The target is a putative Se/S carrier protein-like domain-containing protein from Eubacteriales, possibly a single domain of it. Its site spans a helix, neighboring strands and loops, and mixes nonpolar and charged side chains.

The target's sequence: MKNYYILFANYTEGLLLHDLLKANGHKARISPTPRTIQGSVPCGMSLLVKEEDIEGVKACIEENKAVYHDIVETECLIKSDRNKFC

The starting binder, a 123-residue nanobody: QVQLVESGGGLVQAGGSLRLSCAASGSRDGVIMMGWYRQAPGKERELVAAIIFLTYTNYADSVKGRFTISRDNAKNTVYLQMNSLKPEDTAVYYCNFGLEPSEDDGEPDDQYWGKGTPVTVSS

Computed backbone of the complex, before any changes:
């Protein structure tokens, strides 16, 4: 199973994109950015998007020219605990 | 489930102040965002203020310096202190709690909303 993290330069970009996606019926969840993929991005907030949702999310971003930093694909082995991160 | 109850709205003259409260009842495990949104008649709902990851605050430009979001750890409550109110602040104000991501069987609702508390600022 693949997960996608949308990364941002700041919280404002992340909140704006989250609101846009929710308004258009797309699933994206506010998440702490995993340390393994945060890199040089200063903001620790990301949007978590599942594999089945990512193409609709990308299309919505493109149509609305929404601002983000990067989208990172990851293989995530999720056990039944909440708060697990890749 | 989380149930959100807003209070503190009402009618106030321009230049005045109001303090909105939002109390969460039921289980609150996993809350990572607490926020206030508002919707004026004929307009889209907009973010006013949020506390993200319990520590980081974010404000809409139109309210910076006038509104303050805060929370009370002991009461499971989030507040919006609104000072120097203007007629353009007139709206219904909604409380919103966001939950951290989880692996669930379906597509869990990751946000809870209050029913809203109206605020009217007269000139």
């Amino acid at each position: 199973m693949k997960n996608y993290y949308i990364l941002f330069a700041n919280y404002t970009e992340g909140l704006l994109l989250h609101d846009l996606l929710k308004a258009n019926g797309h699933k994206a969840r506010i998440s702490p950015t995993p340390r393994t993929i945060q890199g040089s991005v200063p903001c620790g907030m990301s949007l978590l998007v599942k594999e089945e949702d990512i193409e609709g999310v990308k299309a919505c971003i493109e149509e609305n020219k929404a601002v983000y930093h990067d989208i990172v694909e990851t293989e995530c082995l999720i056990k039944s605990d909440r708060n697990k991160f890749c | 489930q989380v149930q959100l109850v807003e209070s503190g709205g009402g009618l106030v003259q321009a230049g005045g102040s109001l303090r909105l409260s939002c109390a969460a009842s039921g289980s609150r495990d996993g809350v990572i965002m607490m926020g206030w949104y508002r919707q004026a008649p004929g307009k889209e709902r907009e973010l006013v203020a949020a506390i993200i990851f319990l520590t980081y605050t974010n404000y809409a430009d139109s309210v910076k310096g006038r509104f303050t979001i805060s929370r009370d750890n002991a009461k499971n409550t989030v507040y919006l202190q609104m000072n120097s109110l203007k007629p353009e602040d007139t709206a219904v104000y909604y409380c919103n709690f966001g939950l951290e991501p989880s692996e669930d069987d379906g597509e869990p609702d990751d946000q809870y909303w209050g029913k809203g508390t109206p605020v009217t600022v007269s000139s």

Numbering runs sequentially along each chain, not by an antibody scheme, and every replacement is in the binder. All structures and binding effects are computed, so treat them as plausible guesses rather than measurements.

What does I32D/P108N do to the starting design? I32, in CDR1, rests on the target's I30, while P108, in CDR3, has no lasting contact. The pair is expected to reduce affinity, and no reliable pose emerges. A charge beside a nonpolar partner may be costly, though either replacement could be responsible.

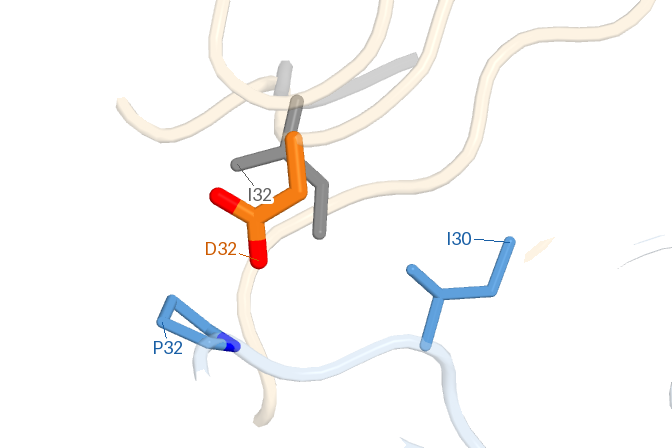
I32D near the target's I30 and P32, with the old side chain gray, the new one orange and target residues blue. In every panel, a dashed line is a polar contact in that particular model; only those that persist from model to model count as bonds in the text.

How does I52F/F53K fare in CDR2? I52 lies against the target's Y11 and L15, and F53 against its Y11, I30, S31, P32 and M45. This design is predicted to bind more weakly. Its placement is uncertain, but a larger ring could crowd the helix, and lysine seems ill suited to the largely nonpolar patch.

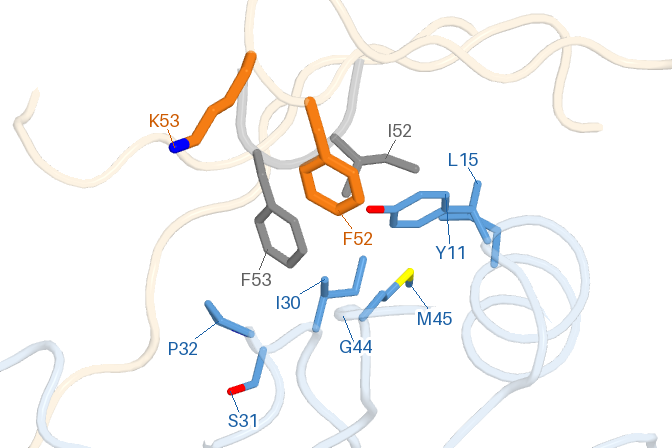
I52F/F53K laid onto the earlier pose, by the target's Y11, L15, I30, P32 and M45.

What follows from D109N, at a CDR3 position with no steady hold on the target? It is expected to enhance affinity, and this becomes the working design. The pose shifts: N109 lies against the target's R29 and I30 and hydrogen-bonds to the I30 backbone. The binder's N58 gains contacts with target T12, and its P108 with target K27, while its E100, P101 and D110 each lose one. Unlike aspartate, asparagine can donate a hydrogen bond, which may let it settle against the strand.

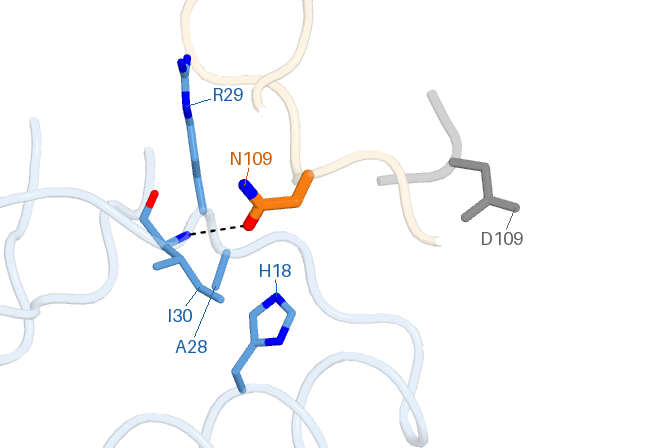
D109N near the target's H18, R29 and I30, with the old binder laid onto the new pose.

Now consider I32M/E100Q. I32 touches the target's I30, and E100, in CDR3, forms a salt bridge with its R29; what happens when both change? The result is expected to be a much weaker binder, with no dependable pose. Glutamine cannot keep the charge pairing, a plausible cause, but methionine may contribute too.

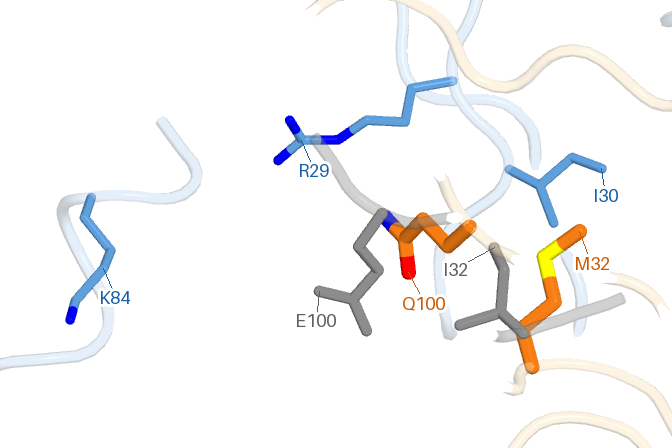
I32M/E100Q beside the target's R29, I30 and K84.

N58, in CDR2, touches the target's Y11 and T12 and hydrogen-bonds to both the side chain and backbone of T12. What does N58F do? It is expected to hurt badly. The binder cannot be placed with confidence, perhaps because phenylalanine is bulkier and makes neither bond.

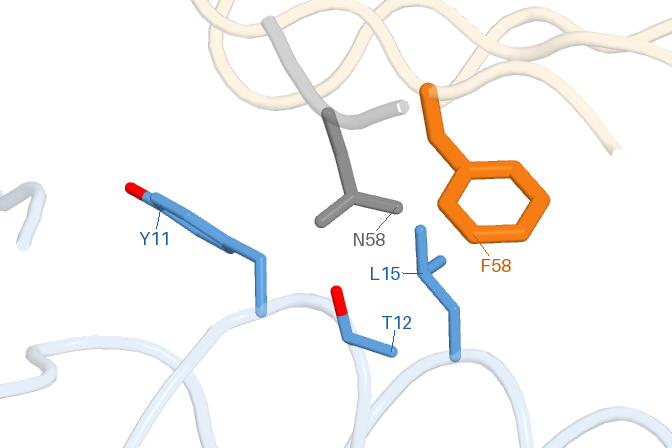
N58F beside the target's Y11, T12 and L15.

What about F53M, where the ring now covers the target's I30, S31, P32 and M45? This design is predicted to bind far more weakly, and its pose is unresolved. Methionine is also nonpolar, so the patch probably favors the broad, rigid shape of a ring.

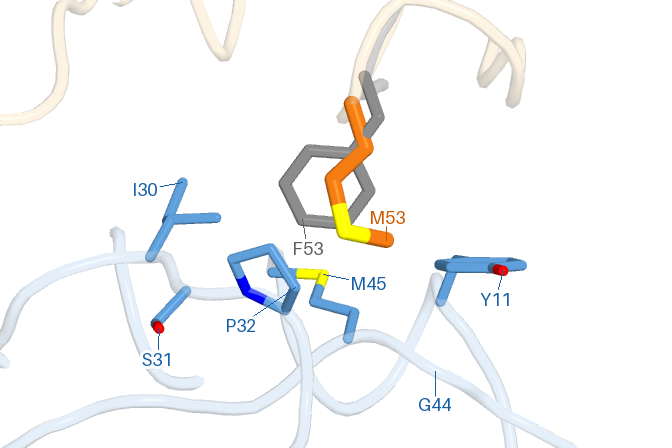
F53M by the target's I30, S31, P32 and M45.

How does CDR3 respond to G106A/P108V? G106 only grazes the target's R29 and K50, and P108 leans on its K27. Predicted affinity is about unchanged, so the working design stays. V108 keeps the K27 contact, the A106 backbone hydrogen-bonds to R29, and the binder's D104 and E107 gain contacts. Those additions bring no evident benefit.

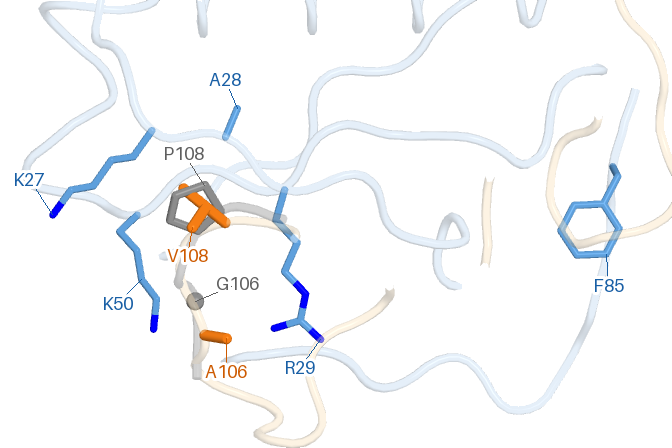
G106A/P108V near the target's K27, R29 and K50.

Y56, in CDR2, lies on the target's Y11, and P101, in CDR3, on its R29. What is the effect of Y56E/P101L? It is expected to reduce affinity sharply, and no trustworthy pose is found. Glutamate may be a poor partner for the Y11 ring, although its effect cannot be separated from the leucine's.

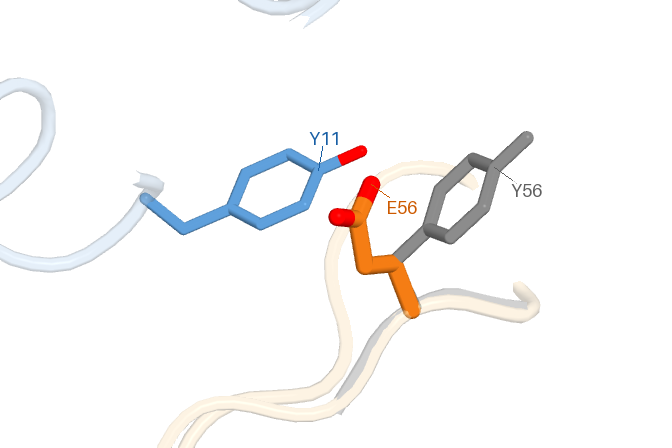
Y56E laid onto the earlier pose, next to the target's Y11.

What does G106P do to the glycine that brushes the target's R29 and K50? This design is expected to be a weaker binder, and its position is unclear. Since alanine was tolerated in an earlier pair, proline's restricted backbone or missing amide hydrogen may be the problem.

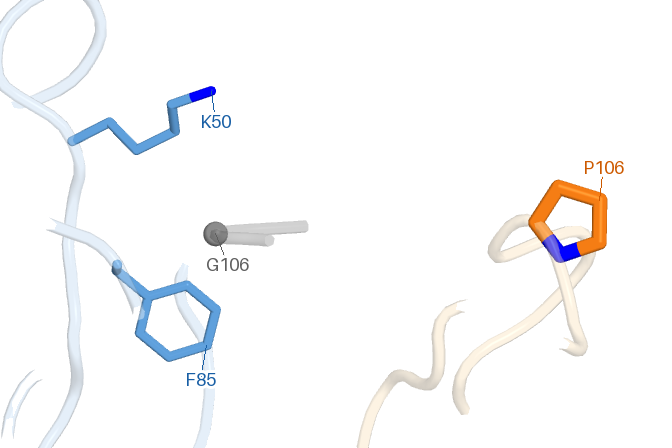
G106P laid onto the earlier pose, near the target's K50 and F85.

E100 pairs with the target's R29, which D104 scarcely reaches. How does E100L/D104P turn out? The pair is predicted to bind much more weakly, without a credible pose. Both designs lacking E100 fare poorly, which points toward the salt bridge, though neither changes it alone.

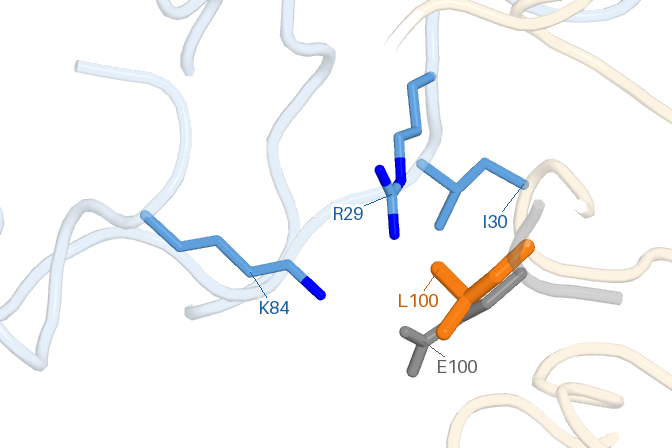
E100L laid onto the earlier pose, near the target's R29, I30 and K84.

What happens with D105N/G106K? D105 lightly touches the target's K50 and K84, and G106 its R29 and K50. These replacements are expected to hurt greatly, and the pose is left in doubt. Removing a negative charge and adding a positive one probably sets the loop against its basic neighbors.

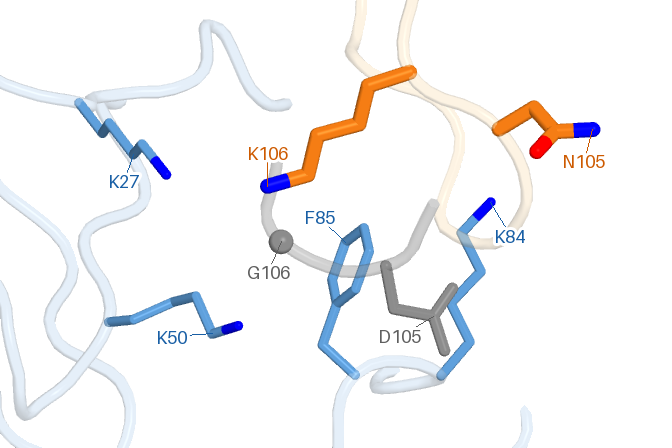
D105N/G106K laid onto the earlier pose, among the target's K27, K50 and K84.

N58 still touches the target's Y11 and hydrogen-bonds to its T12. Where does N58D lead? It is expected to reduce affinity, and gives no convincing pose. Aspartate is nearly the same size, so the added charge or lost hydrogen-bond donor is the likely cause.

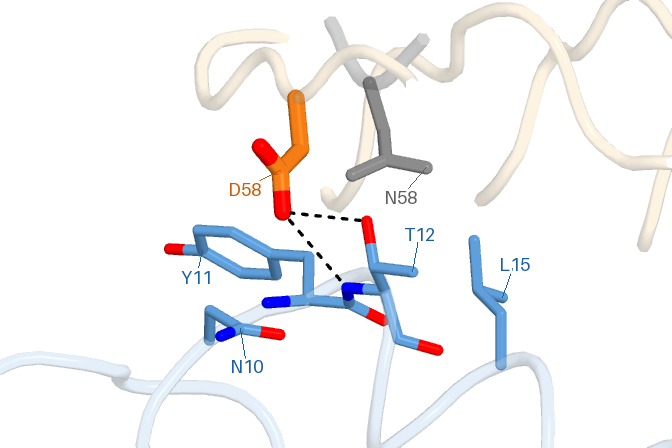
N58D by the target's Y11, T12 and L15.

And Y56I, replacing the ring that rests on the target's Y11? This is expected to be a stronger binder and becomes the working design. I56 keeps the Y11 contact. The binder's N109 gains hydrogen bonds to target H18 and K22, while its N58 loses some hold on target T12. A compact nonpolar side chain may let the binder seat better.

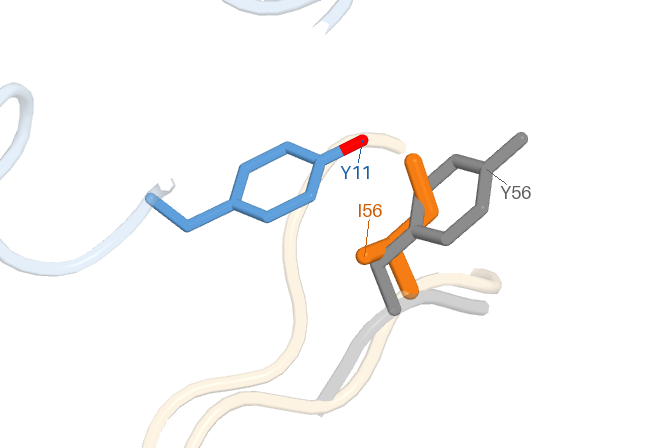
Y56I next to the target's Y11.

How does F53L/P108R compare? F53 covers the target's I30, S31, P32 and M45, and P108 meets its K27. The design is predicted to bind far more weakly and cannot be reliably positioned. Losing the ring and putting arginine near a lysine are both plausible causes.

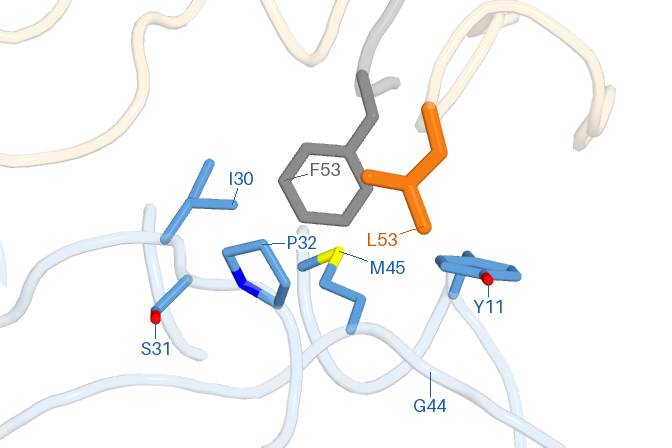
F53L by the target's I30, S31, P32 and M45.

What comes of E103D/E107F in CDR3? E103 has no stable contact, and E107 just skims the target's K27 and R29. The pair is expected to help, and both replacements enter the working design. D103 remains unengaged, F107 rests on K27, and the binder's N109 trades packing on target R29 for target H18. The ring may benefit from lysine's hydrocarbon stem, but neither replacement is tested alone.

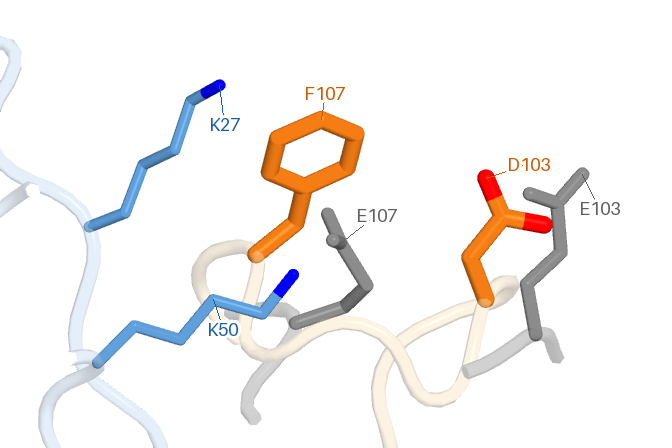
E103D/E107F with the target's K27 and K50.

N58 now touches the target's Y11 and keeps one hydrogen bond to its T12. What does N58H do? It is expected to be a much weaker binder. H58 preserves both interactions, and the only contact lost is between the binder's N109 and target H18. The contacts do not explain so large a drop.

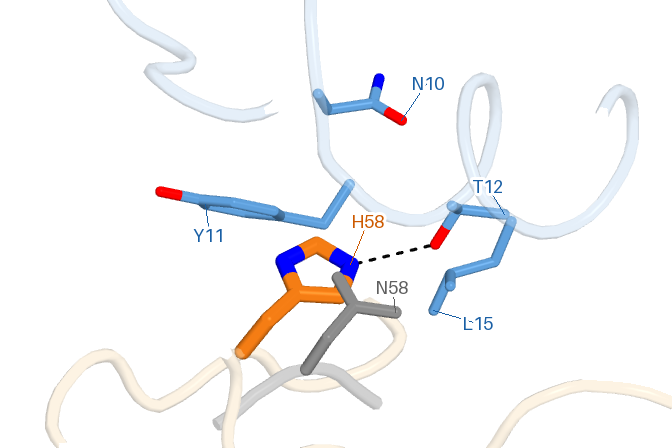
N58H near the target's Y11, T12 and L15.

P101 lies on the target's R29 and P108 on its K27. How does P101D/P108D fare? It is predicted to bind more tightly and becomes the working design. D101 has no steady contact, but D108 keeps K27 and forms a salt bridge with target K22. The binder's D105 packs against target K50, and its F107 leaves K27 for target N3. Added negative charge probably suits this basic surface, though the two replacements share the credit.

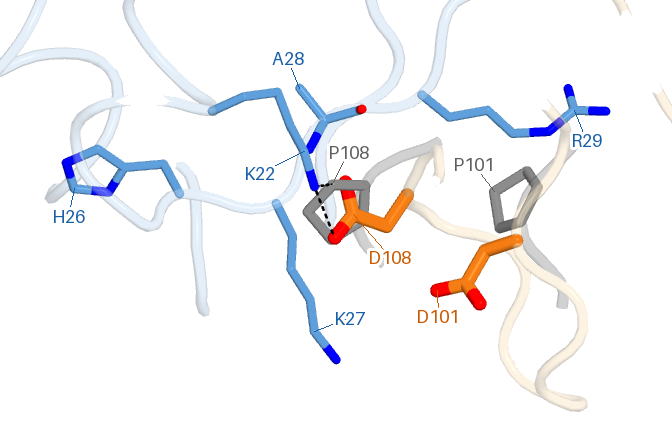
P101D/P108D near the target's K22, K27 and R29.

What about D104P alone, where the backbone hydrogen-bonds to the target's K84? It is expected to make little difference to affinity and is not kept. P104 retains that bond. The binder's F107 gains contacts with target R29 and V49, while its D105 loses the salt bridge and packing with target K50, perhaps an even trade. This tolerance suggests E100L drove the earlier E100L/D104P loss, although the loop has changed since.

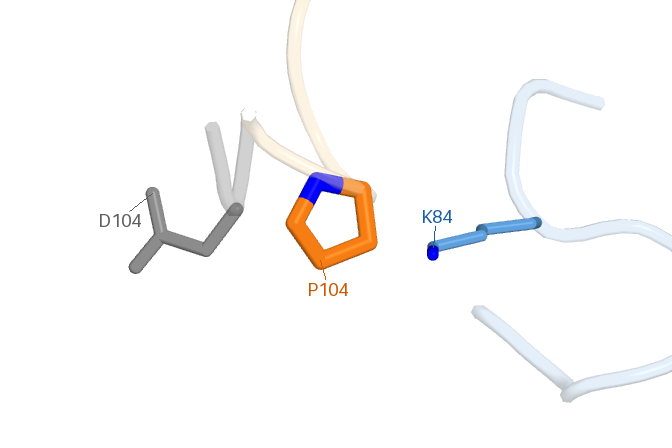
D104P near the target's K84, with the old binder laid onto the new pose.

The best design overall carries Y56I/P101D/E103D/E107F/P108D/D109N. It has a confidently modelled interface and is predicted to bind far more tightly than the starting nanobody.

Its sequence: QVQLVESGGGLVQAGGSLRLSCAASGSRDGVIMMGWYRQAPGKERELVAAIIFLTITNYADSVKGRFTISRDNAKNTVYLQMNSLKPEDTAVYYCNFGLEDSDDDGFDNDQYWGKGTPVTVSS

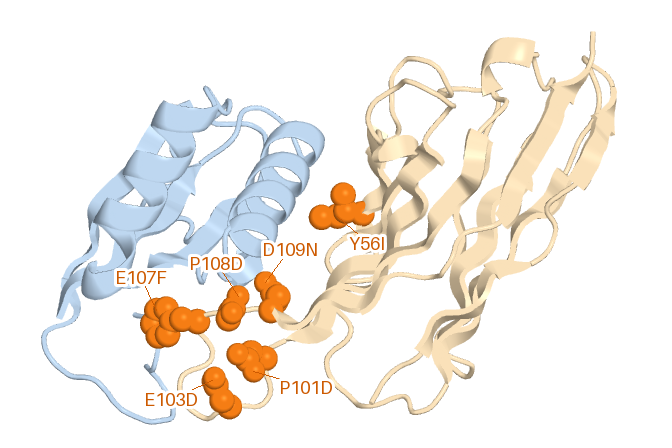
The final complex, with the target pale blue, the binder pale orange and the replaced side chains as orange spheres.

For this target, the predictions favor a nonpolar CDR1 and CDR2 face. Binder F53 supplies an aromatic ring for the target's I30, S31, P32 and M45, while isoleucines at binder positions 32, 52 and 56 meet target I30, L15 and Y11. At position 58, asparagine beside target T12 outperforms every alternative tried. In the framework, the untested Y37 hydrogen-bonds to target D19, and L47 lies on target T12 and L15.

In CDR3, the predictions favor acidic side chains facing basic ones: binder E100, D105 and D108 pair with target R29, K50 and K22, respectively. Position 109 prefers a neutral amide that hydrogen-bonds to target H18 and the I30 backbone, and the ring of binder F107 sits among target N3, L48, K50 and F85. The models argue against replacing F53 or N58, removing the charge of E100, putting proline at 106, bringing charges onto the nonpolar face, or adding positive charge to CDR3, although several of these cautions rest on paired replacements.